Mutating a minibinder against a DUF1499 domain-containing protein

Target sequence: MSACAGTQVPPYGIREGELPPCADARTCLSSHPDEREVAQADVLEYDGTRREGRSALAAVIQGFPGARIVSSHRTYLRVEFTGSVFREGDEFYFQSETMVDEVEFYFPPQRNIIHVRAAARAGPIDRDRGRDRFRALQTLIREYQDRSGQSSLRL

Starting binder sequence: MDLSELPPRERELVLAEKRLSDALDMISDYLIDVENPNRPGPITEADRQEHRDNIAKAIEAAELIKKLS

Folding the sequences together gives this model.
């Protein structure tokens, strides 16, 4: 539990092949199903190897307004997102805002998915903001891989 | 390069080389990760199984490349 007086369990990282569970659905969005088998967000998907998926996500994040990578590893990213994104028609729009969401991305072995977990830096997470961001990332990953030739359709 | 424009043997060779390259990249990533003290989590049995699968893929691809070369 704790090694020091009143210390915390680390809030980030991978445990037993999973991202940390949400203590409360209001405090985070997670693609990992809760005890009722309900996930608060969909996983992201990619083509190719985990290395290729990791590269696609990293490239998308590098061009994403308000994003800052704070921890980077071959199977895991943690990113701070400042501001919101939403979709209107076929376009994504970015809105600069002061709130920050911490988002973790985990690439499990043997599956072409990315688990996600998002929590607001302060207070409860805005669920629509979080889900809209994941949808934008998914679209951008698909566009990136199609453009770069990482799709299996060409190989 | 569009694979459909290559003769069949050359196409097969290109595909085998890509499979080998992908498998080797994944093998290298795994070996680096097992030695990384800053891993975000432990190496799982699923990670080990993926590693074994990539080794098998590399062997198969390498054997095919040798045959076609």
């Amino acid at each position: 539990m704790s090694a020091c007086a009143g210390t915390q369990v680390p809030p980030y990282g991978i445990r037993e092949g999973e991202l940390p569970p949400c203590a409360d659905a209001r405090t985070c969005l997670s693609s990992h199903p809760d005890e009722r088998e309900v996930a608060q967000a969909d996983v992201l998907e990619y083509d190719g190897t985990r290395r290729e998926g990791r590269s696609a996500l990293a490239a998308v994040i590098q061009g994403f307004p308000g994003a800052r990578i704070v921890s980077s590893h071959r199977t895991y990213l943690r990113v701070e997102f400042t501001g919101s994104v939403f979709r209107e028609g076929d376009e994504f729009y970015f809105q600069s805002e002061t709130m920050v969401d911490e988002v973790e991305f985990y690439f499990p072995p043997q599956r072409n998915i990315i688990h996600v977990r998002a929590a607001a830096r302060a207070g409860p997470i805005d669920r629509d903001r979080g889900r809209d961001r994941f949808r934008a990332l998914q679209t951008l990953i698909r566009e990136y891989q199609d453009r770069s030739g990482q799709s299996s359709l060409r190989l | 390069m569009d694979l459909s424009e290559l003769p069949p043997r050359e196409r097969e060779l290109v595909l085998a080389e890509k499979r080998l390259s992908d498998a080797l990249d994944m093998i290298s990533d795994y070996l680096i990760d097992v030695e990384n003290p800053n891993r975000p989590g432990p190496i799982t049995e699923a990670d080990r199984q993926e590693h074994r699968d990539n080794i098998a893929k590399a062997i198969e691809a390498a054997e095919l490349i040798k045959k076609l070369s």

The target site includes the helical residues Arg50, Arg51 and Glu52, the strand residues His73 and Tyr76, and loops bearing Ile14, Thr49, Arg74, Pro109 and Gln110. The 69-residue binder meets it with two helices and the loop between them. All structures and effects on binding here are a model's predictions, not measurements.

Mutations always refer to the binder. Each mutant is compared with the parent sequence, the best design up to that point, which stays in place unless a replacement is named.

Is K18N predicted to be bad news for binding?

Result: Yes, very bad news. Binder Lys18, in the first helix, forms a salt bridge with target Glu52. With the shorter, neutral asparagine, the model finds no reliable binding pose, suggesting that this pairing depends on lysine's particular reach and charged tip.

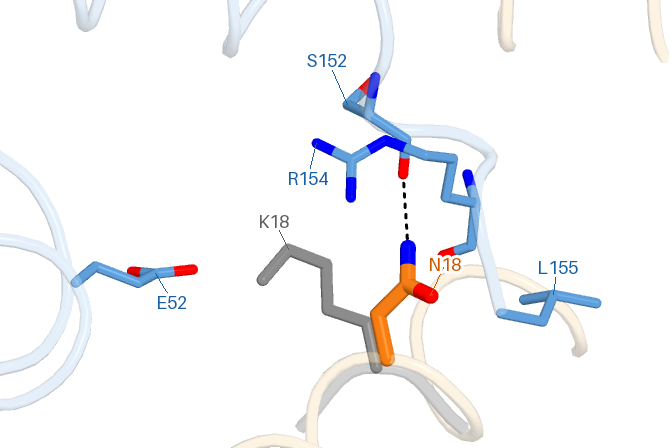
K18N near target Glu52, Ser152, Arg154 and Leu155, with the old side chain gray, the new one orange and target residues blue. Here and below, any dashes link polar atoms that lie close in one sampled model; a bond that most other predictions lack is treated as absent in the text.

Would D29H likely compromise the binder's hold on the target?

Result: Yes, the predicted hold weakens severely. Binder Asp29, in the first helix, pairs with target Arg51 and Arg74. Histidine is bulkier and has no negative charge to offer these arginines, which may be why the mutant has no convincing placement.

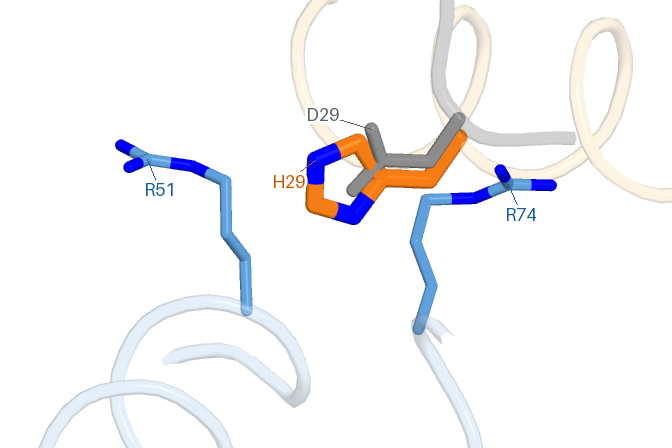
D29H beside target Arg51 and Arg74.

Is L15N/K18W/D47I expected to raise affinity?

Result: No, predicted affinity falls sharply. Binder Leu15 has no lasting target contact, but Lys18 pairs with target Glu52, and the second helix's Asp47 pairs with target Arg50 and rests against Pro109. Neither tryptophan nor isoleucine can form a salt bridge. The pose becomes uncertain, though no single mutation can be blamed.

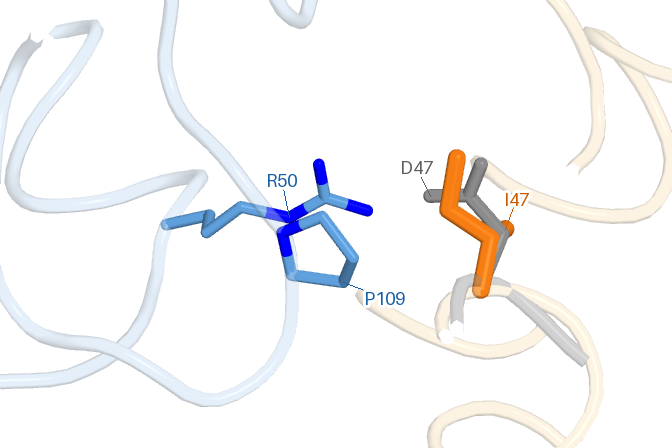
D47I overlaid on the parent's pose, with target Arg50 and Pro109.

Is M26E a predicted help, a hindrance, or neither?

Result: A help in the model, and this mutant becomes the parent sequence. Binder Met26, in the first helix, lies against target Thr49 and Arg50. Glutamate keeps the Thr49 contact and adds a hydrogen bond to the target's Arg51 backbone. That bond, with a negative charge in an arginine-rich patch, plausibly outweighs the losses: binder Asp29 no longer pairs with target Arg74, Ile32 leaves that same arginine, and binder Asp47 releases target Arg50.

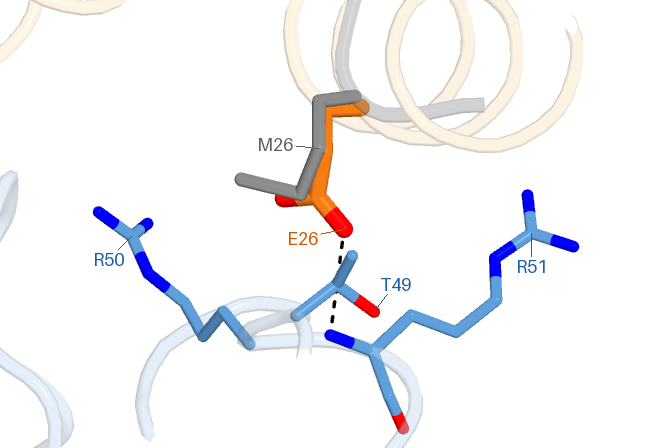
M26E with target Thr49, Arg50 and Arg51.

Does Q49N spell trouble for predicted binding?

Result: Yes, modelled binding is worse. Binder Gln49, in the second helix, only grazes target Gln110, as does the shorter asparagine. Elsewhere, binder Asp47 regains its salt bridge with target Arg50 while binder Asp25 loses its own with target Arg51. The local contacts do not explain the decline.

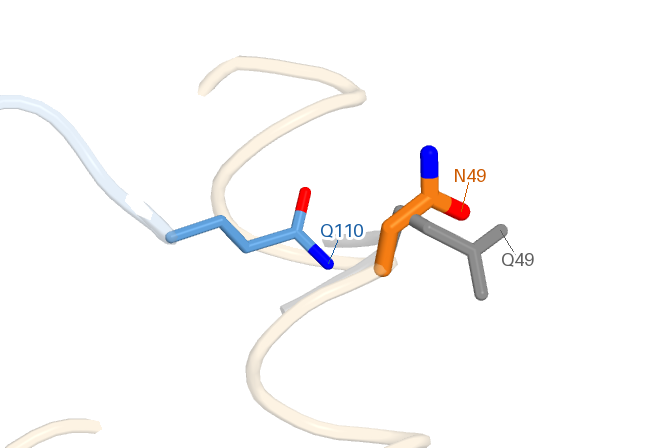
Q49N next to target Gln110.

Would K18R be expected to loosen the binder's grip?

Result: Yes, the modelled grip is far weaker. Arginine retains the positive charge that binder Lys18 presents to target Glu52, yet no dependable pose emerges. Charge alone appears insufficient, and the broad, flat guanidinium group may fit poorly where lysine's small amine sits.

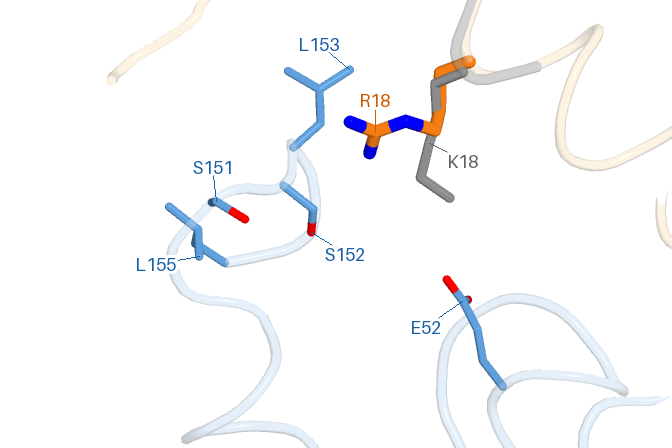
K18R among target Glu52, Ser151, Ser152, Leu153 and Leu155.

Is E50R a gain-of-affinity substitution in the model?

Result: No, it greatly reduces predicted affinity. From the second helix, binder Glu50 forms a salt bridge with target Arg50, lies against Pro109 and Gln110, and hydrogen-bonds to the Gln110 backbone. Reversing its charge probably turns attraction into repulsion, and the model can no longer place the binder with confidence.

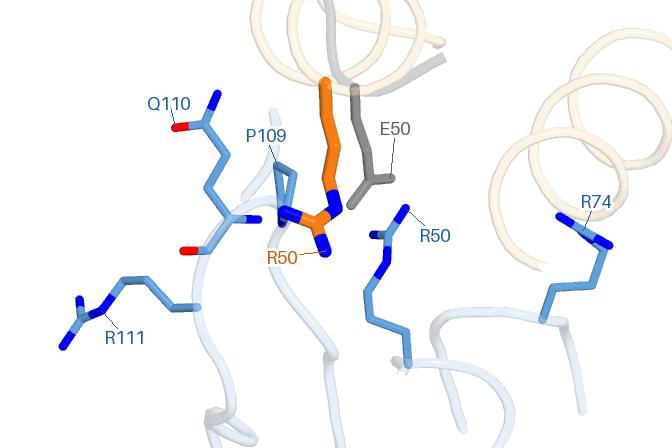
E50R with target Arg50, Arg74, Pro109, Gln110 and Arg111.

What is the predicted verdict on M1Q/D2P/D33E: help, hindrance, or neither?

Result: Neither, really, as computed binding is about the same. The binder's first two residues go from no stable target contact to brushing target Leu155. At binder position 33, in the first helix, glutamate stays against target Arg74 but loses aspartate's salt bridge. A longer acid seems tolerable, although the mutations could be offsetting one another.

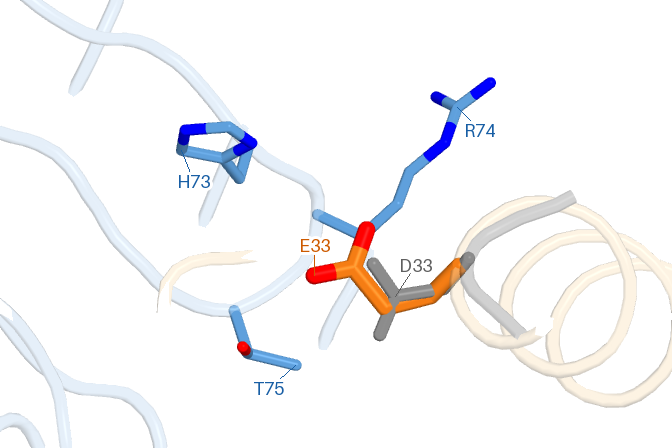
D33E beside target His73, Arg74 and Thr75.

Is D25Q bad news for modelled binding?

Result: Yes, predicted binding declines. Binder Asp25, in the first helix, engages target Arg51 through packing, a salt bridge and a backbone hydrogen bond. Glutamine keeps only the packing. It is both longer and neutral, so this mutant cannot separate the effect of size from that of charge.

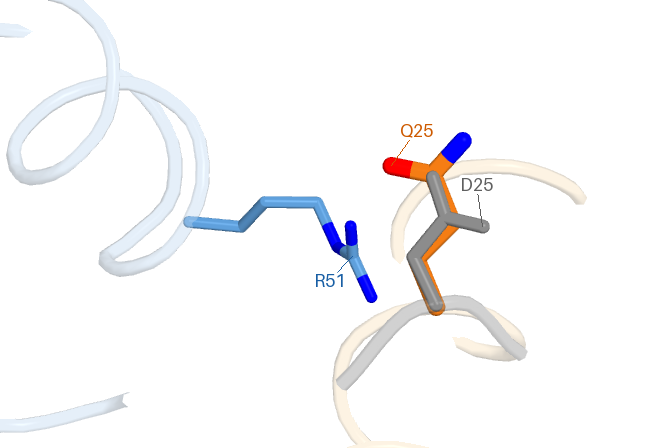
D25Q against target Arg51.

Would D2M/D22E/P40L likely undermine the binder's hold?

Result: Yes, drastically in the model, leaving no trustworthy pose. Binder Asp2 has no regular contact in the parent, while Asp22 rests on target Thr49, close to the like-charged Glu52. Binder Pro40, in the connecting loop, nestles against target Ile14, His73 and Tyr76 and shares a backbone hydrogen bond with Ile14. A longer acid could worsen repulsion and leucine could loosen the loop, but these effects are not isolated.

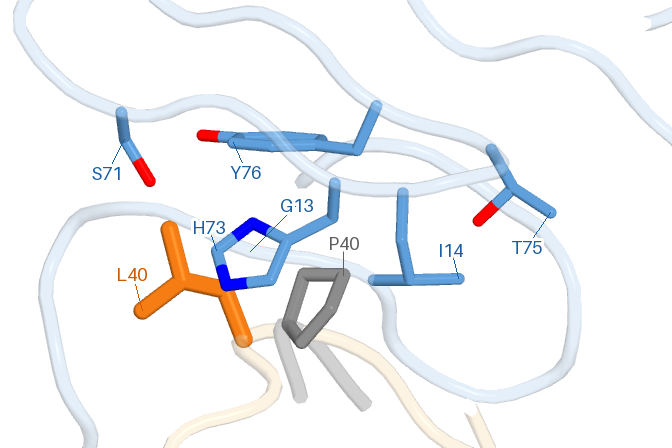
P40L overlaid on the parent's pose, with target Gly13, Ile14, Ser71, His73, Thr75 and Tyr76.

Does K18T/D33I/N38L improve predicted affinity?

Result: No, computed affinity drops steeply and the binder's position is unresolved. Binder Lys18 and Asp33 give up the charges that pair with target Glu52 and Arg74. Binder Asn38, a loop residue with a backbone hydrogen bond to target His73, turns hydrophobic. Any of these could contribute.

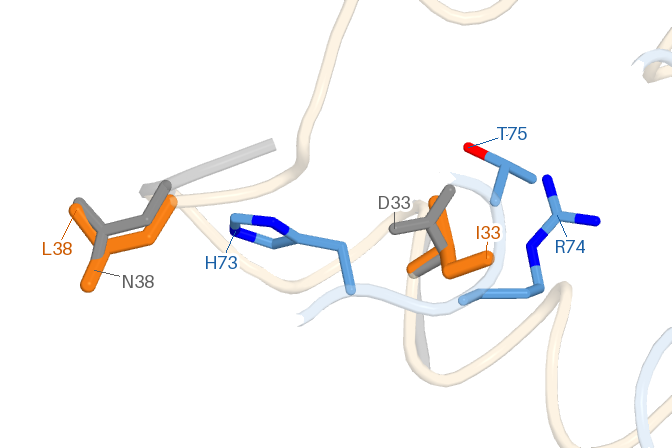
D33I and N38L overlaid on the parent's pose, with target His73, Arg74 and Thr75.

Does the model count T44L as a help, a hindrance, or neither?

Result: Neither, with little change in predicted binding. Binder Thr44, in the loop, skims target Gly17, and leucine also skims Tyr106. Binder Asp47 gains contacts with target Arg50 and Pro109, and binder Gln49 settles against target Gln110, but binder Asn38 loses its bond to target His73. Position 44 seems too peripheral for extra hydrophobic surface to pay off.

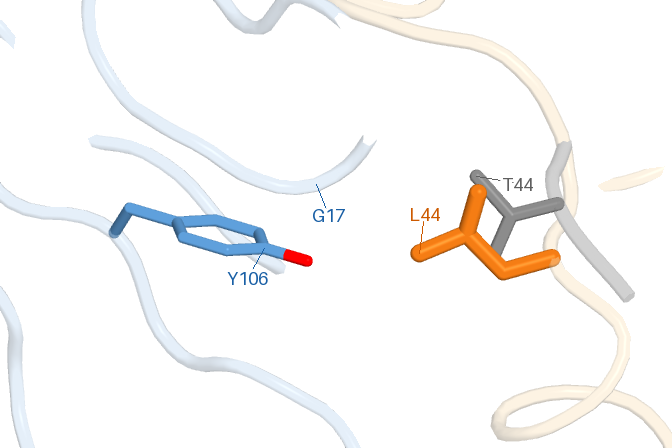
T44L near target Gly17 and Tyr106.

Is A46T expected to harm binding?

Result: Yes, the predicted harm is large. Binder Ala46, in the second helix, lightly touches target Pro109 and Gln110, yet threonine leaves no credible pose. Its branched side chain may crowd this close approach, and it also suits a helix less well than alanine does.

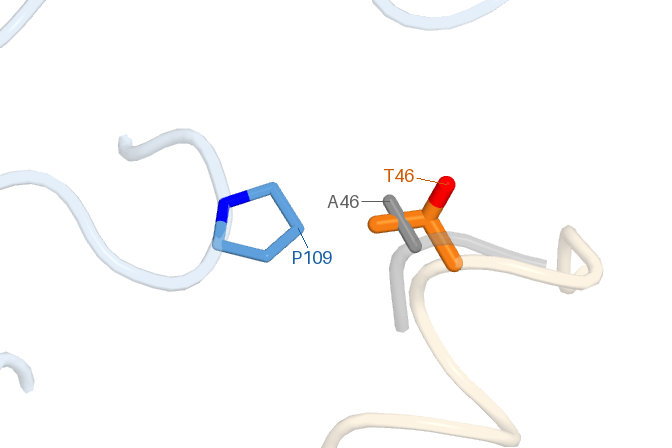
A46T facing target Pro109.

Would P40E likely weaken the binder's attachment?

Result: Yes, the modelled attachment weakens and the pose shifts. Glutamate trades binder Pro40's contacts with target Ile14 and His73 for packing on Ser71, a hydrogen bond to Tyr76 and a salt bridge with Arg78. Binder Glu26 picks up target Arg50 but loses the Arg51 backbone, and binder Lys18 parts from target Glu52. The new polar contacts apparently cannot replace proline's snug fit.

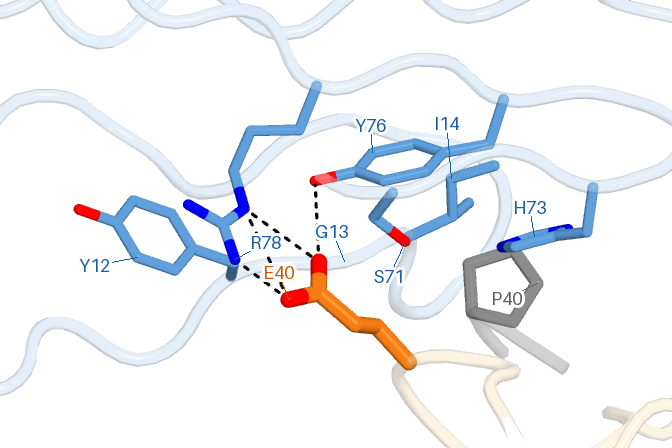
P40E with target Tyr12, Gly13, Ile14, Ser71, His73, Tyr76 and Arg78.

Does K18W on its own bring a predicted gain in affinity?

Result: No, it brings a heavy predicted loss. A bulky, neutral ring cannot reproduce binder Lys18's salt bridge with target Glu52, and no reliable pose is found. Together with the asparagine and arginine mutants, this suggests that both charge and shape matter here.

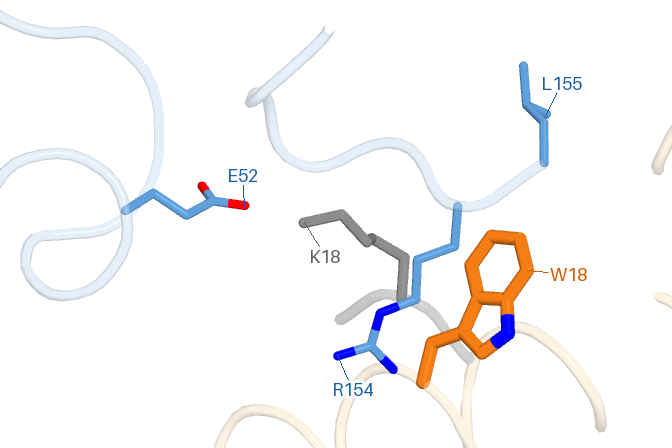
K18W near target Glu52, Arg154 and Leu155.

How does M1Q/D25N/Q49N fare in the model: help, hindrance, or neither?

Result: A predicted help, making this the new parent sequence. Binder Gln1 has no persistent contact, and Asn49 still just grazes target Gln110. Binder Asn25 stays against target Arg51 without aspartate's salt bridge or backbone hydrogen bond, so charge at position 25 appears dispensable. The contacts do not account for the gain, and no one mutation earns the credit, especially as Q49N alone was unfavorable.

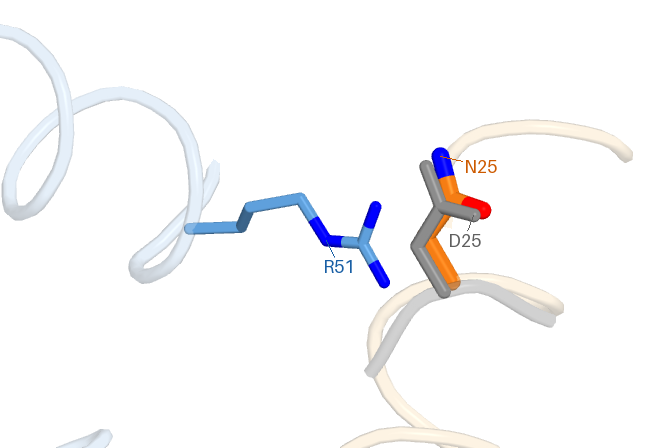
D25N against target Arg51.

Is D53Y bad news for predicted binding?

Result: No, it is very good news in the model, and this mutant takes over as the parent sequence. Binder Asp53, in the second helix, hydrogen-bonds to target Gln110, which tyrosine merely brushes. Meanwhile, binder Asp47 and Glu50 each gain a salt bridge with target Arg74. The benefit may therefore be indirect, with tyrosine favoring a helix placement that brings those acids to the arginine.

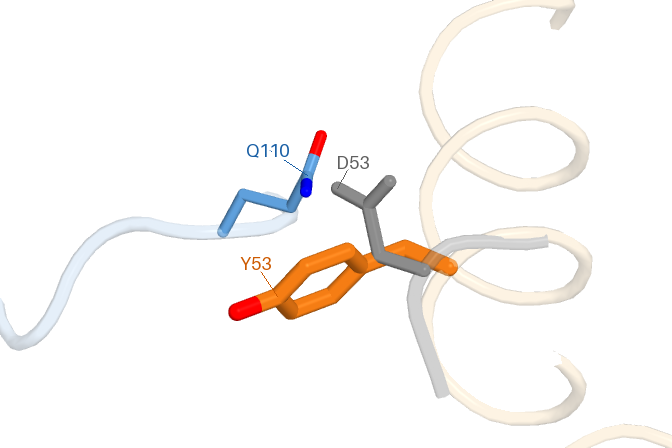
D53Y beside target Gln110.

Would E26V/Y30A/N38I likely compromise the binder's hold?

Result: Yes, the predicted hold suffers badly and no pose is well defined. Valine's side chain cannot make binder Glu26's hydrogen bonds to target Thr49 and the Arg51 backbone. Alanine removes the binder's Tyr30 ring from against target Arg74, and isoleucine may disturb the loop where binder Asn38 bonds to target His73. Their separate costs are unknown.

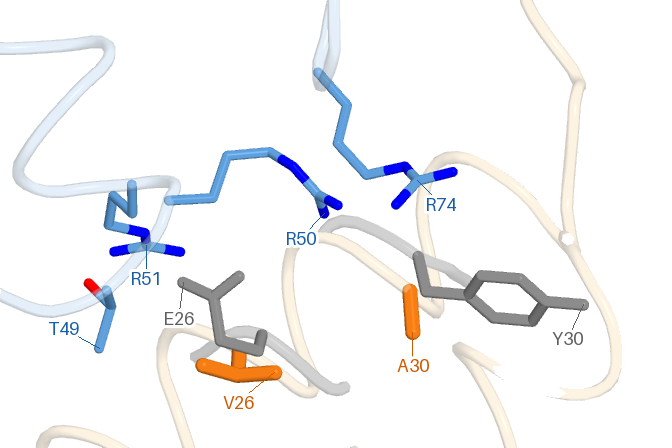
E26V and Y30A overlaid on the parent's pose, with target Thr49, Arg50, Arg51 and Arg74.

Is D33L predicted to increase affinity?

Result: No, modelled affinity is much lower. Binder Asp33 lies against target Arg74 and forms a salt bridge with it, whereas leucine only skims Thr75. Binder Asp29 and Ile32 gain contacts with that arginine, but Asp47 and Glu50 lose theirs, and binder Ala46 leaves target Pro109. Since glutamate was tolerated earlier, an acid here may help position the arginine for the second helix.

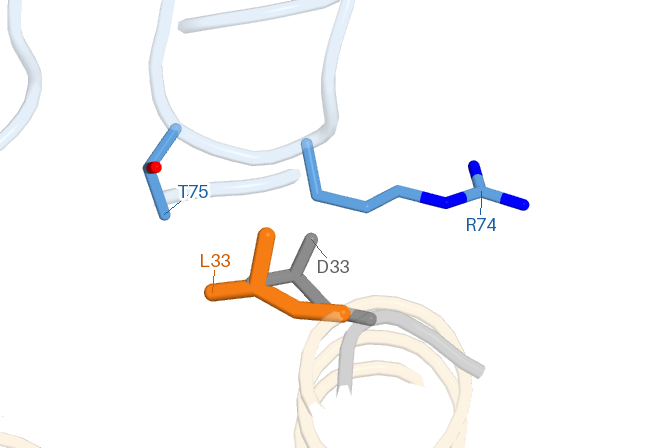
D33L near target Arg74 and Thr75.

The best design overall carries M1Q/D25N/M26E/Q49N/D53Y. It has a confidently modelled interface and is predicted to bind far better than the starting binder.

Final binder sequence: QDLSELPPRERELVLAEKRLSDALNEISDYLIDVENPNRPGPITEADRNEHRYNIAKAIEAAELIKKLS

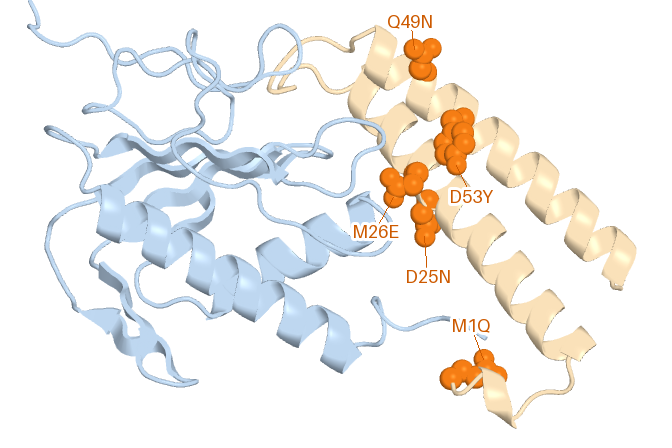
The final complex, with the target pale blue, the binder pale orange and side chains that differ from the start as orange spheres.

For this target, the predictions favor acidic side chains facing Arg50, Arg51 and Arg74. Binder Asp29 pairs with target Arg51, binder Asp33, Asp47 and Glu50 gather around target Arg74, and that glutamate also reaches target Arg50. Binder Glu26 adds hydrogen bonds to target Thr49 and the Arg51 backbone. The model also prefers lysine specifically at binder position 18, opposite target Glu52, proline at 40 against target Ile14, His73 and Tyr76, and a small alanine at 46 beside target Pro109. Tyrosine is favored at 53 despite little direct contact, while neutral asparagine is acceptable at 25, at least alongside its companion mutations.

The predictions argue against replacing Lys18, even with arginine, and against histidine at 29, leucine at 33, branching at 46 or a positive charge at 50. They also discourage trading the fit of binder Pro40 for a new salt bridge.